Designing a minibinder for integration host factor subunit beta

The target is integration host factor subunit beta from Marinimicrobia bacterium.

Target sequence: MTKAEIVEGVSQATGLTKVETETVMNGIMSTIISALENERRVELRGFGTFGVKRRDPRKARNPGTGETVFLPERYVPTFKPSALLRKNVNSALME

Starting binder sequence: GESEYDSNLSIDEIFKIVEEVVEEIAKENGLSVKKYFAKAVVEGIDEDKAEEMVEKALKKFPKKGPSPAKLATMFYIYMILVLAQ

Computed backbone of the complex, before any changes:
């Protein structure tokens, strides 16, 4: 499933044009990104909660070159799925 | 330098690369994108996997890419959108 397929489905369900739908979706995505950049959490009830977590410095391996790299102290986005999302996904996969 | 990341990349450009990388990862695991994300949600999201996706995605930008934080956030958004359909 691609962004274009998602936009088509939402456009048909809402009656918005594809351009209008894409504009709204991009705005939502930008808002979530901006909130996390300011260390604010974003809760989407029924889906989960976006947050930010501090990670300690560590060594890692570059998957492209195989070289060891040093990752500094960093803040990484997180997402915790809601119980409802996990339940609905399990049900769909069991069919 | 001053900024390691290109803040002028559009949401569309970033999203397209995330789609490509997730598709590649899912395929490497013998899964559809939907099943890959479904397993991730059921098993719990691992930040190390998100960082691995970010590293693969950064390689696909010919110059400076978006910040790792934007890529990781878009990864989670894409997951929700795929699973909500």
């Amino acid at each position: 499933m691609t962004k274009a397929e998602i936009v088509e489905g939402v456009s048909q369900a809402t009656g918005l044009t594809k351009v209008e739908t894409e504009t709204v979706m991009n705005g939502i995505m930008s808002t979530i990104i901006s909130a996390l950049e300011n260390e604010r959490r974003v809760e989407l009830r029924g889906f989960g909660t976006f947050g930010v977590k501090r990670r300690d410095p560590r060594k890692a391996r570059n998957p492209g070159t195989g070289e060891t790299v040093f990752l500094p102290e960093r803040y990484v986005p997180t997402f915790k799925p809601s119980a409802l999302l996990r339940k609905n996904v399990n049900s769909a996969l069991m069919e | 330098g001053e900024s390691e990341y290109d803040s002028n990349l559009s949401i569309d450009e970033i999203f397209k690369i995330v789609e490509e990388v997730v598709e590649e990862i899912a395929k490497e695991n013998g899964l559809s994108v939907k099943k890959y994300f479904a397993k991730a949600v059921v098993e719990g999201i691992d930040e190390d996997k998100a960082e691995e996706m970010v590293e693969k995605a950064l390689k696909k930008f010919p110059k400076k890419g978006p910040s790792p934080a934007k890529l990781a956030t878009m990864f989670y958004i894409y997951m929700i959108l795929v699973l909500a359909q």

All structures and outcomes described here come from computation, and none has been measured in an experiment.

Next to the starting design, the V42A variant is predicted to bind the target far worse. Val42, in the binder's second helix, rests against the target's Asn90. With alanine there, no reliable bound structure emerges, perhaps because a lone methyl group leaves too much space unfilled. The starting design is the current lead.

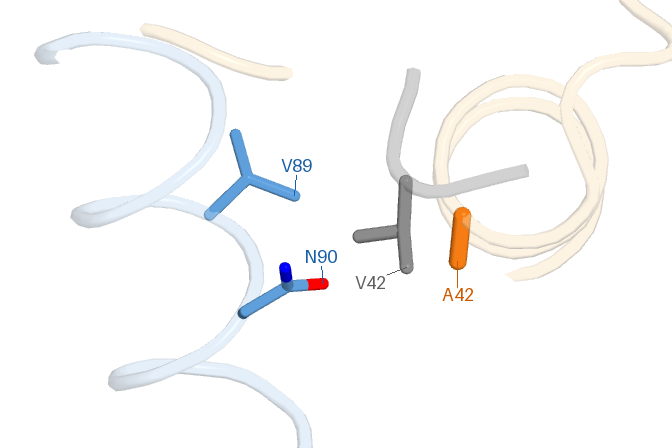
V42A beside the target's Val89 and Asn90, with the old side chain in gray, the new one in orange and target residues in blue. Throughout, dashed lines are the polar contacts of just the one model drawn; a bond that most other predictions lack is treated as absent in the text.

Swapping in V42L and L83W together seems to hurt predicted binding. Both enlarge a side chain: Val42 meets the target's Asn90, and Leu83, in the binder's fourth helix, meets the neighboring Val89. Crowding is plausible, but the modelled complex is too uncertain to show it, and neither swap can be blamed alone.

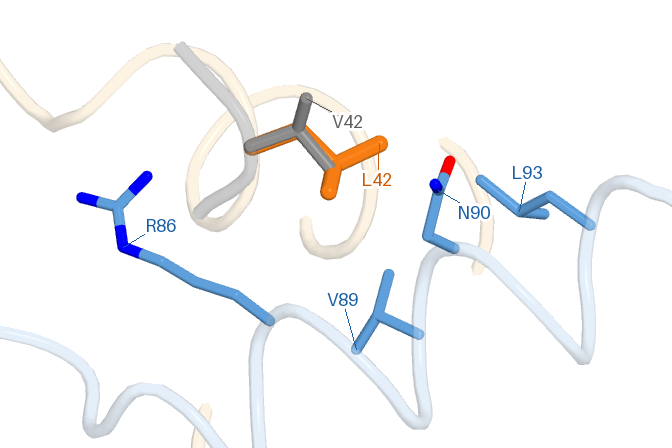
V42L with the target's Arg86, Val89, Asn90 and Leu93.

With L83H installed, the design is expected to be a much poorer binder. Leucine makes a hydrophobic contact with the target's Val89, while histidine brings a polar ring that probably suits this greasy spot badly. The variant has no dependable placement on the target.

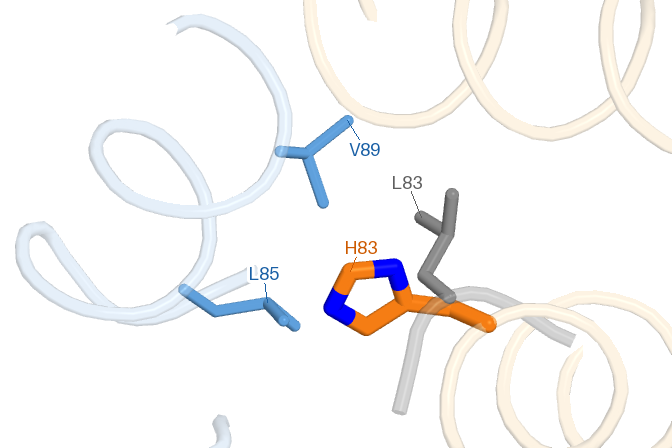
L83H near the target's Leu85 and Val89.

Computed affinity following K70F turns out far lower. Lys70, in the binder's fourth helix, lies against the target's Ile33, which might seem to invite a hydrophobic replacement. Yet phenylalanine gives no convincing complex. A rigid ring may be a poor substitute for a flexible chain with a charged tip.

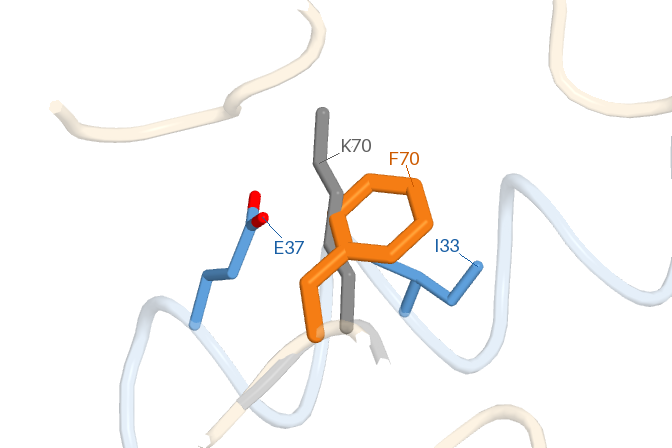
K70F alongside the target's Ile33 and Glu37.

A38L, in the binder's second helix, strongly disfavors binding in the prediction. Ala38 already touches the target's Leu93, so there may be no room for a longer, branched side chain. That remains a guess, since the position of the altered binder is uncertain.

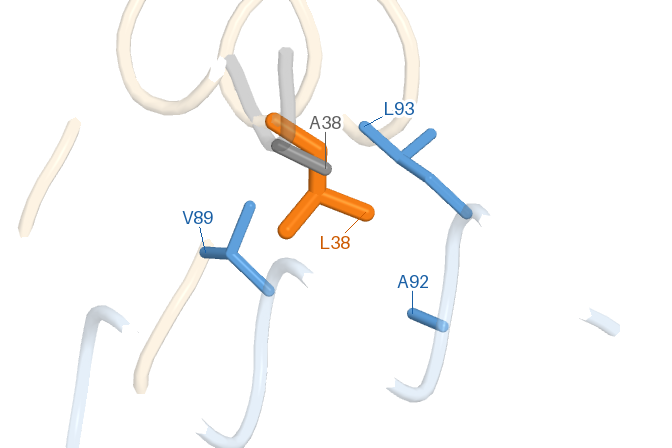
A38L with the target's Val89, Ala92 and Leu93.

Compared with the current lead, the E51Q variant is predicted to bind far worse. Glu51, in the binder's third helix, forms salt bridges with the target's Arg55 and Arg74. Glutamine is nearly the same shape but neutral, and it yields no trustworthy bound model, which suggests that the charge matters.

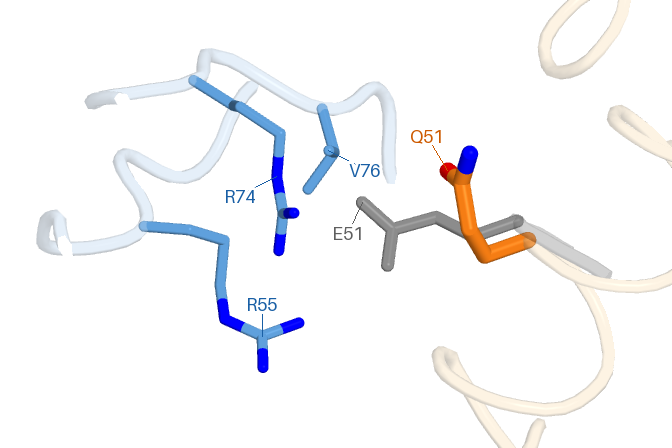
E51Q among the target's Arg55, Arg74 and Val76.

The combination of I45F and E47D seems to hurt modelled binding badly. Ile45, in a binder loop, sits on the target's Pro81, while Glu47, in the third helix, lies along the target's Lys53 and Thr78. One side chain grows and the other shrinks. The resulting complex is too doubtful to trace contacts, and the effects cannot be separated.

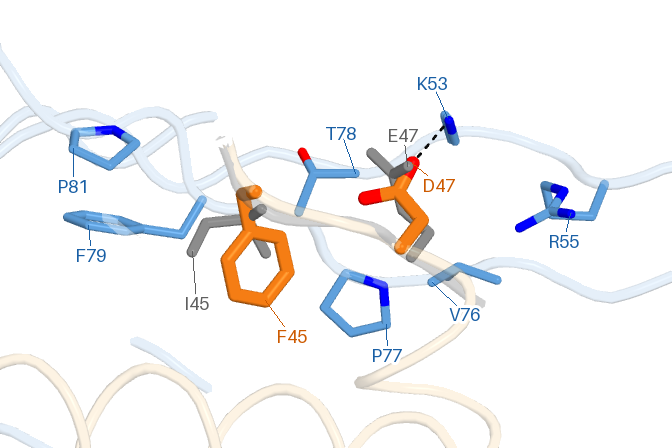
I45F and E47D with target residues including Lys53, Thr78, Phe79 and Pro81.

With E19I installed, the design is expected to be a better binder. Glu19, in the binder's first helix, touches the target's Thr2 and Lys3 and hydrogen bonds to the Lys3 backbone. Isoleucine keeps only the Thr2 contact. Elsewhere, the binder's Phe15 leaves the target's Met29, Glu47 leaves Thr78, and Tyr76 loses its hydrogen bond to the Pro77 backbone. These losses do not explain the gain, but E19I joins the current lead.

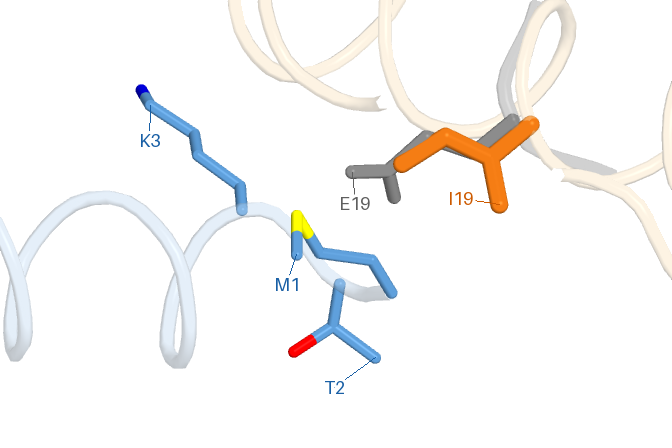
E19I next to the target's Met1, Thr2 and Lys3.

Predicted affinity following A72V turns out lower. In the binder's fourth helix, alanine and valine both touch the target's Pro77. Farther away, the binder's Phe15 regains the target's Met29 and Val42 reaches Leu93, but Val41 loses Arg86 and Ile45 loses Phe79 and Pro81. Valine branches close to the backbone, which may nudge the binder out of position without finding a new partner.

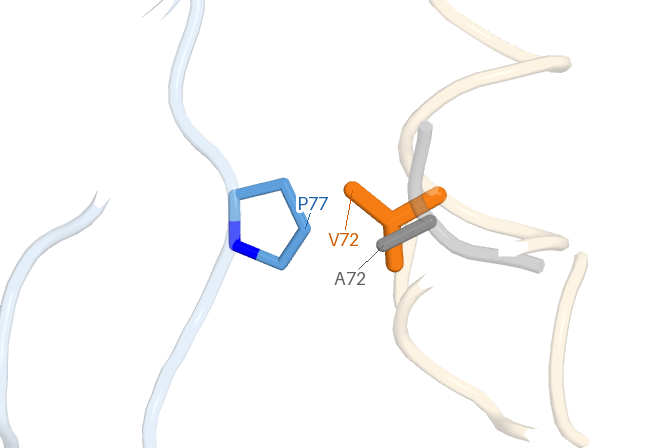
A72V against the target's Pro77.

E51Q, now made in the lead carrying Ile19, strongly disfavors binding in the model. Here the binder's Glu51 lies against the target's Arg55 and Leu71 and pairs with Arg55, Arg58 and Arg74. Glutamine again leaves the complex unresolved, strengthening the inference that this arginine cluster needs a negative partner.

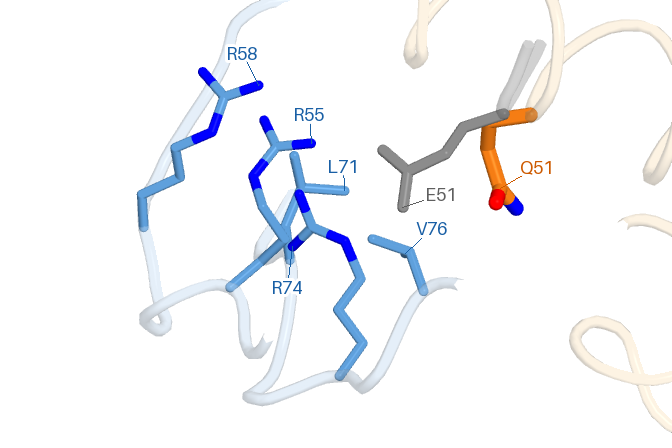
E51Q with the target's Arg55, Arg58, Leu71, Arg74 and Val76.

Next to the current lead, the variant with K70M and L81F is predicted to bind worse. Both swaps are in the binder's fourth helix. Met70 keeps lysine's contact with the target's Ile33 but has no charge, and Phe81 keeps leucine's contact with Ile6 while adding Met25. The binder's Val42 gains the target's Val89, and Met74 loses Ile33. The extra hydrophobic contacts bring no net benefit, and it is unclear which swap is responsible.

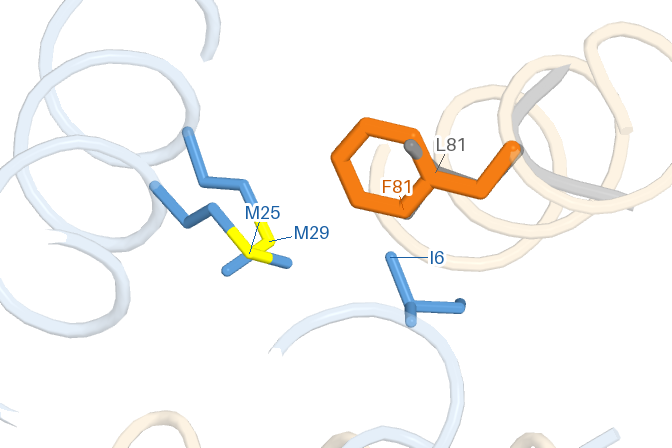
L81F beside the target's Ile6, Met25 and Met29.

The A69W swap seems to help predicted binding. Ala69, in the binder's fourth helix, touches only the target's Pro77, whereas tryptophan also spreads over Leu36, Glu37, Val52, Tyr75 and Val76. Covering this largely hydrophobic patch probably outweighs the losses elsewhere: the binder's Ile45 parts from the target's Phe79, Thr73 from Leu36, and Met74 from Met29, although Phe15 picks up Met29. The current lead now carries E19I and A69W.

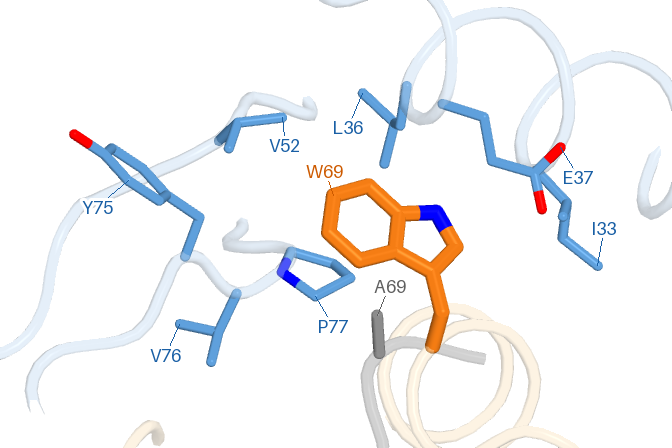
A69W with target residues including Leu36, Glu37, Val52, Tyr75, Val76 and Pro77.

With E47D installed alone, the design is expected to be a far weaker binder. Glu47 lies along the target's Lys53 and forms a salt bridge with it. The shorter aspartate keeps that bridge but leans on Arg55 instead. The binder's Ile45 regains the target's Phe79, while Glu51 loses its salt bridge to Arg58. Length seems to matter as well as charge, perhaps because aspartate disturbs the neighboring network of ion pairs.

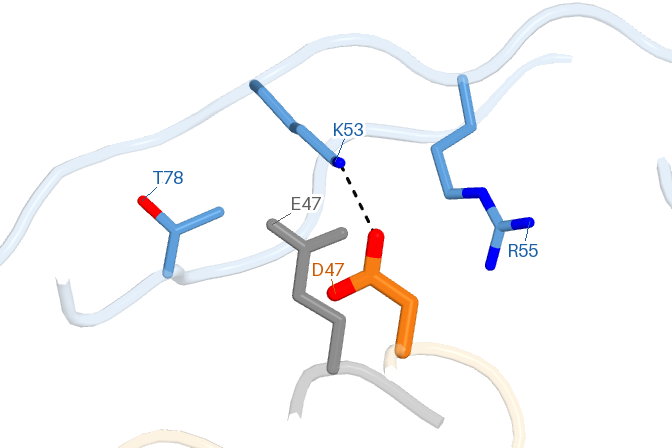
E47D near the target's Lys53, Arg55 and Thr78.

Modelled affinity following I11V and K70R turns out much lower. In the binder's first helix, Ile11 touches the target's Asn26, Met29 and Ser30, and the smaller valine no longer reaches Asn26. Arg70 only grazes the target's Ile33 and Glu37, where lysine sat against Ile33. The binder's Met74 recovers the target's Met29, but both edited sites look looser, and either could contribute to the drop.

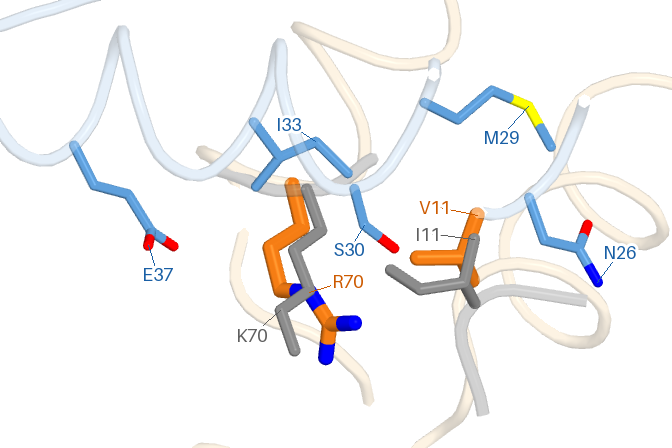
I11V and K70R with the target's Asn26, Met29, Ser30, Ile33 and Glu37.

Together, F15P and Q85Y strongly disfavor predicted binding. The binder's Phe15 rests on the target's Lys3 and Met29, and Gln85, at the binder's C terminus, touches the target's Met1. No credible complex forms in the model. Proline removes the aromatic ring and tends to break helices, making it a natural suspect in the first helix, but tyrosine may contribute too.

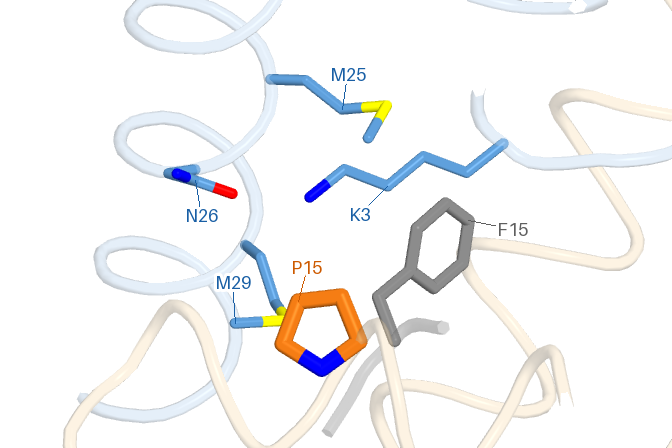
F15P with the target's Lys3, Met25, Asn26 and Met29.

Against the current lead, the variant with W69A and A72Q is predicted to bind better. Restoring Ala69 gives up tryptophan's broad coverage, leaving only a glancing touch on the target's Tyr75 and Pro77. Gln72 keeps alanine's contact with Pro77 and adds a hydrogen bond to its backbone. The binder's Asp48 gains packing, a salt bridge and a backbone hydrogen bond with the target's Arg58, while Phe15 loses Met29.

This variant differs from the earlier E19I lead only by A72Q, so glutamine appears to be useful in its own right, probably by supplying a polar group that alanine and valine lack. The current lead now carries E19I and A72Q.

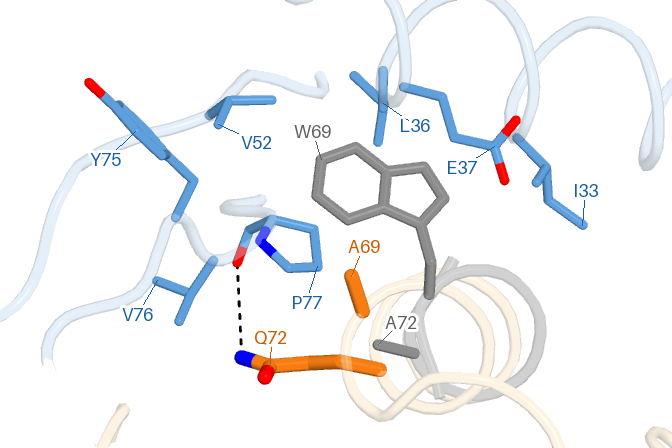
W69A and A72Q with target residues including Leu36, Glu37, Tyr75, Val76 and Pro77.

The K35R swap seems to do little either way to predicted binding. In the binder's second helix, lysine and arginine both lie against the target's Leu93, presumably through their similar hydrocarbon stems. The current lead keeps Lys35.

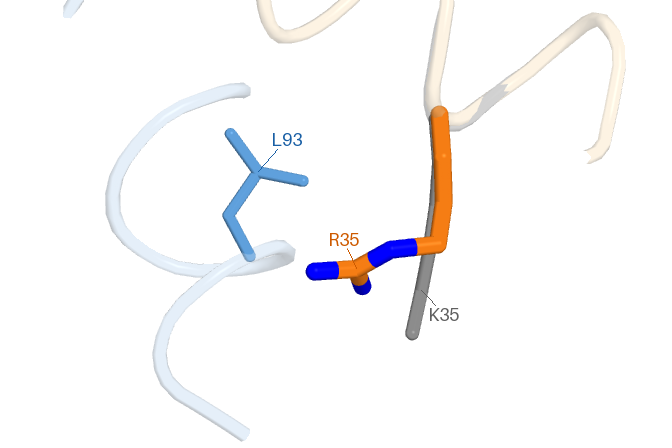
K35R beside the target's Leu93.

With I19E and K70R installed, the design is expected to be a stronger binder. Like the isoleucine it replaces, Glu19 touches the target's Thr2 and Lys3, and it also restores the hydrogen bond to the Lys3 backbone. Arg70 stays on the target's Ile33 and now reaches Glu37, forming a salt bridge it lacked when paired with I11V. The binder's Phe15 gains the target's Met29, Glu52 gains Arg61 and Lys56 gains Gly64, while Met74 loses Ile33. The added polar bonds may explain the improvement, but neither swap can take sole credit. Both are carried forward.

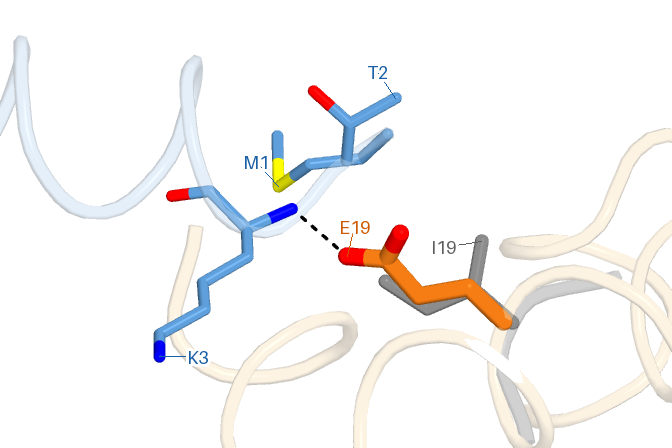
I19E next to the target's Met1, Thr2 and Lys3.

That variant is the best design overall. It differs from the start only by K70R and A72Q, has a confidently modelled interface, and is predicted to bind far better.

Final binder sequence: GESEYDSNLSIDEIFKIVEEVVEEIAKENGLSVKKYFAKAVVEGIDEDKAEEMVEKALKKFPKKGPSPARLQTMFYIYMILVLAQ

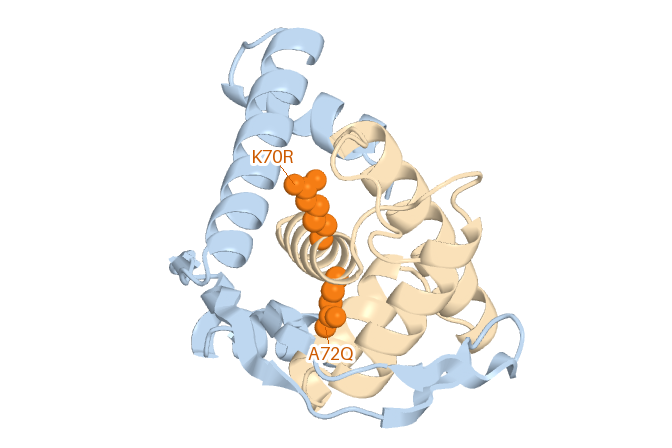
The final complex, with the target in pale blue, the binder in pale orange and the side chains that differ from the start as orange spheres.

The predictions favor a binder with a close hydrophobic fit and well-placed charges. Its fourth helix supplies the core: Tyr76, Ile77, Met79 and Ile80 cover the target's Phe47, Phe50 and Phe79 between them, and Leu81 meets Ile6 and Met25. The binder's Ile11 and Phe15 sit on the target's Met29, while Ala38, Val41, Val42 and Leu83 line the target helix running from Leu85 to Leu93. Many of these positions go untested individually, but the models favor keeping 38 small, 42 a valine and 83 a leucine.

In the third helix, the predictions favor full-length glutamates at binder positions 47 and 51, which join Asp48 in facing the target's Lys53, Arg55, Arg58 and Arg74. Position 72 does best with a glutamine that can hydrogen bond to the target's Pro77 backbone, and position 70 with a long, positive side chain that lies over Ile33 and can reach Glu37. There is more freedom at binder positions 19, 35 and 69. Tryptophan at 69 helps alongside Ala72, though it is never tried with Gln72.

The predictions argue against neutralizing the binder's Glu51, shortening Glu47, or putting leucine at 38, alanine at 42, phenylalanine at 70, valine at 72 or histidine at 83. Proline within the first helix is also best avoided, although that advice rests on a paired swap and general chemistry.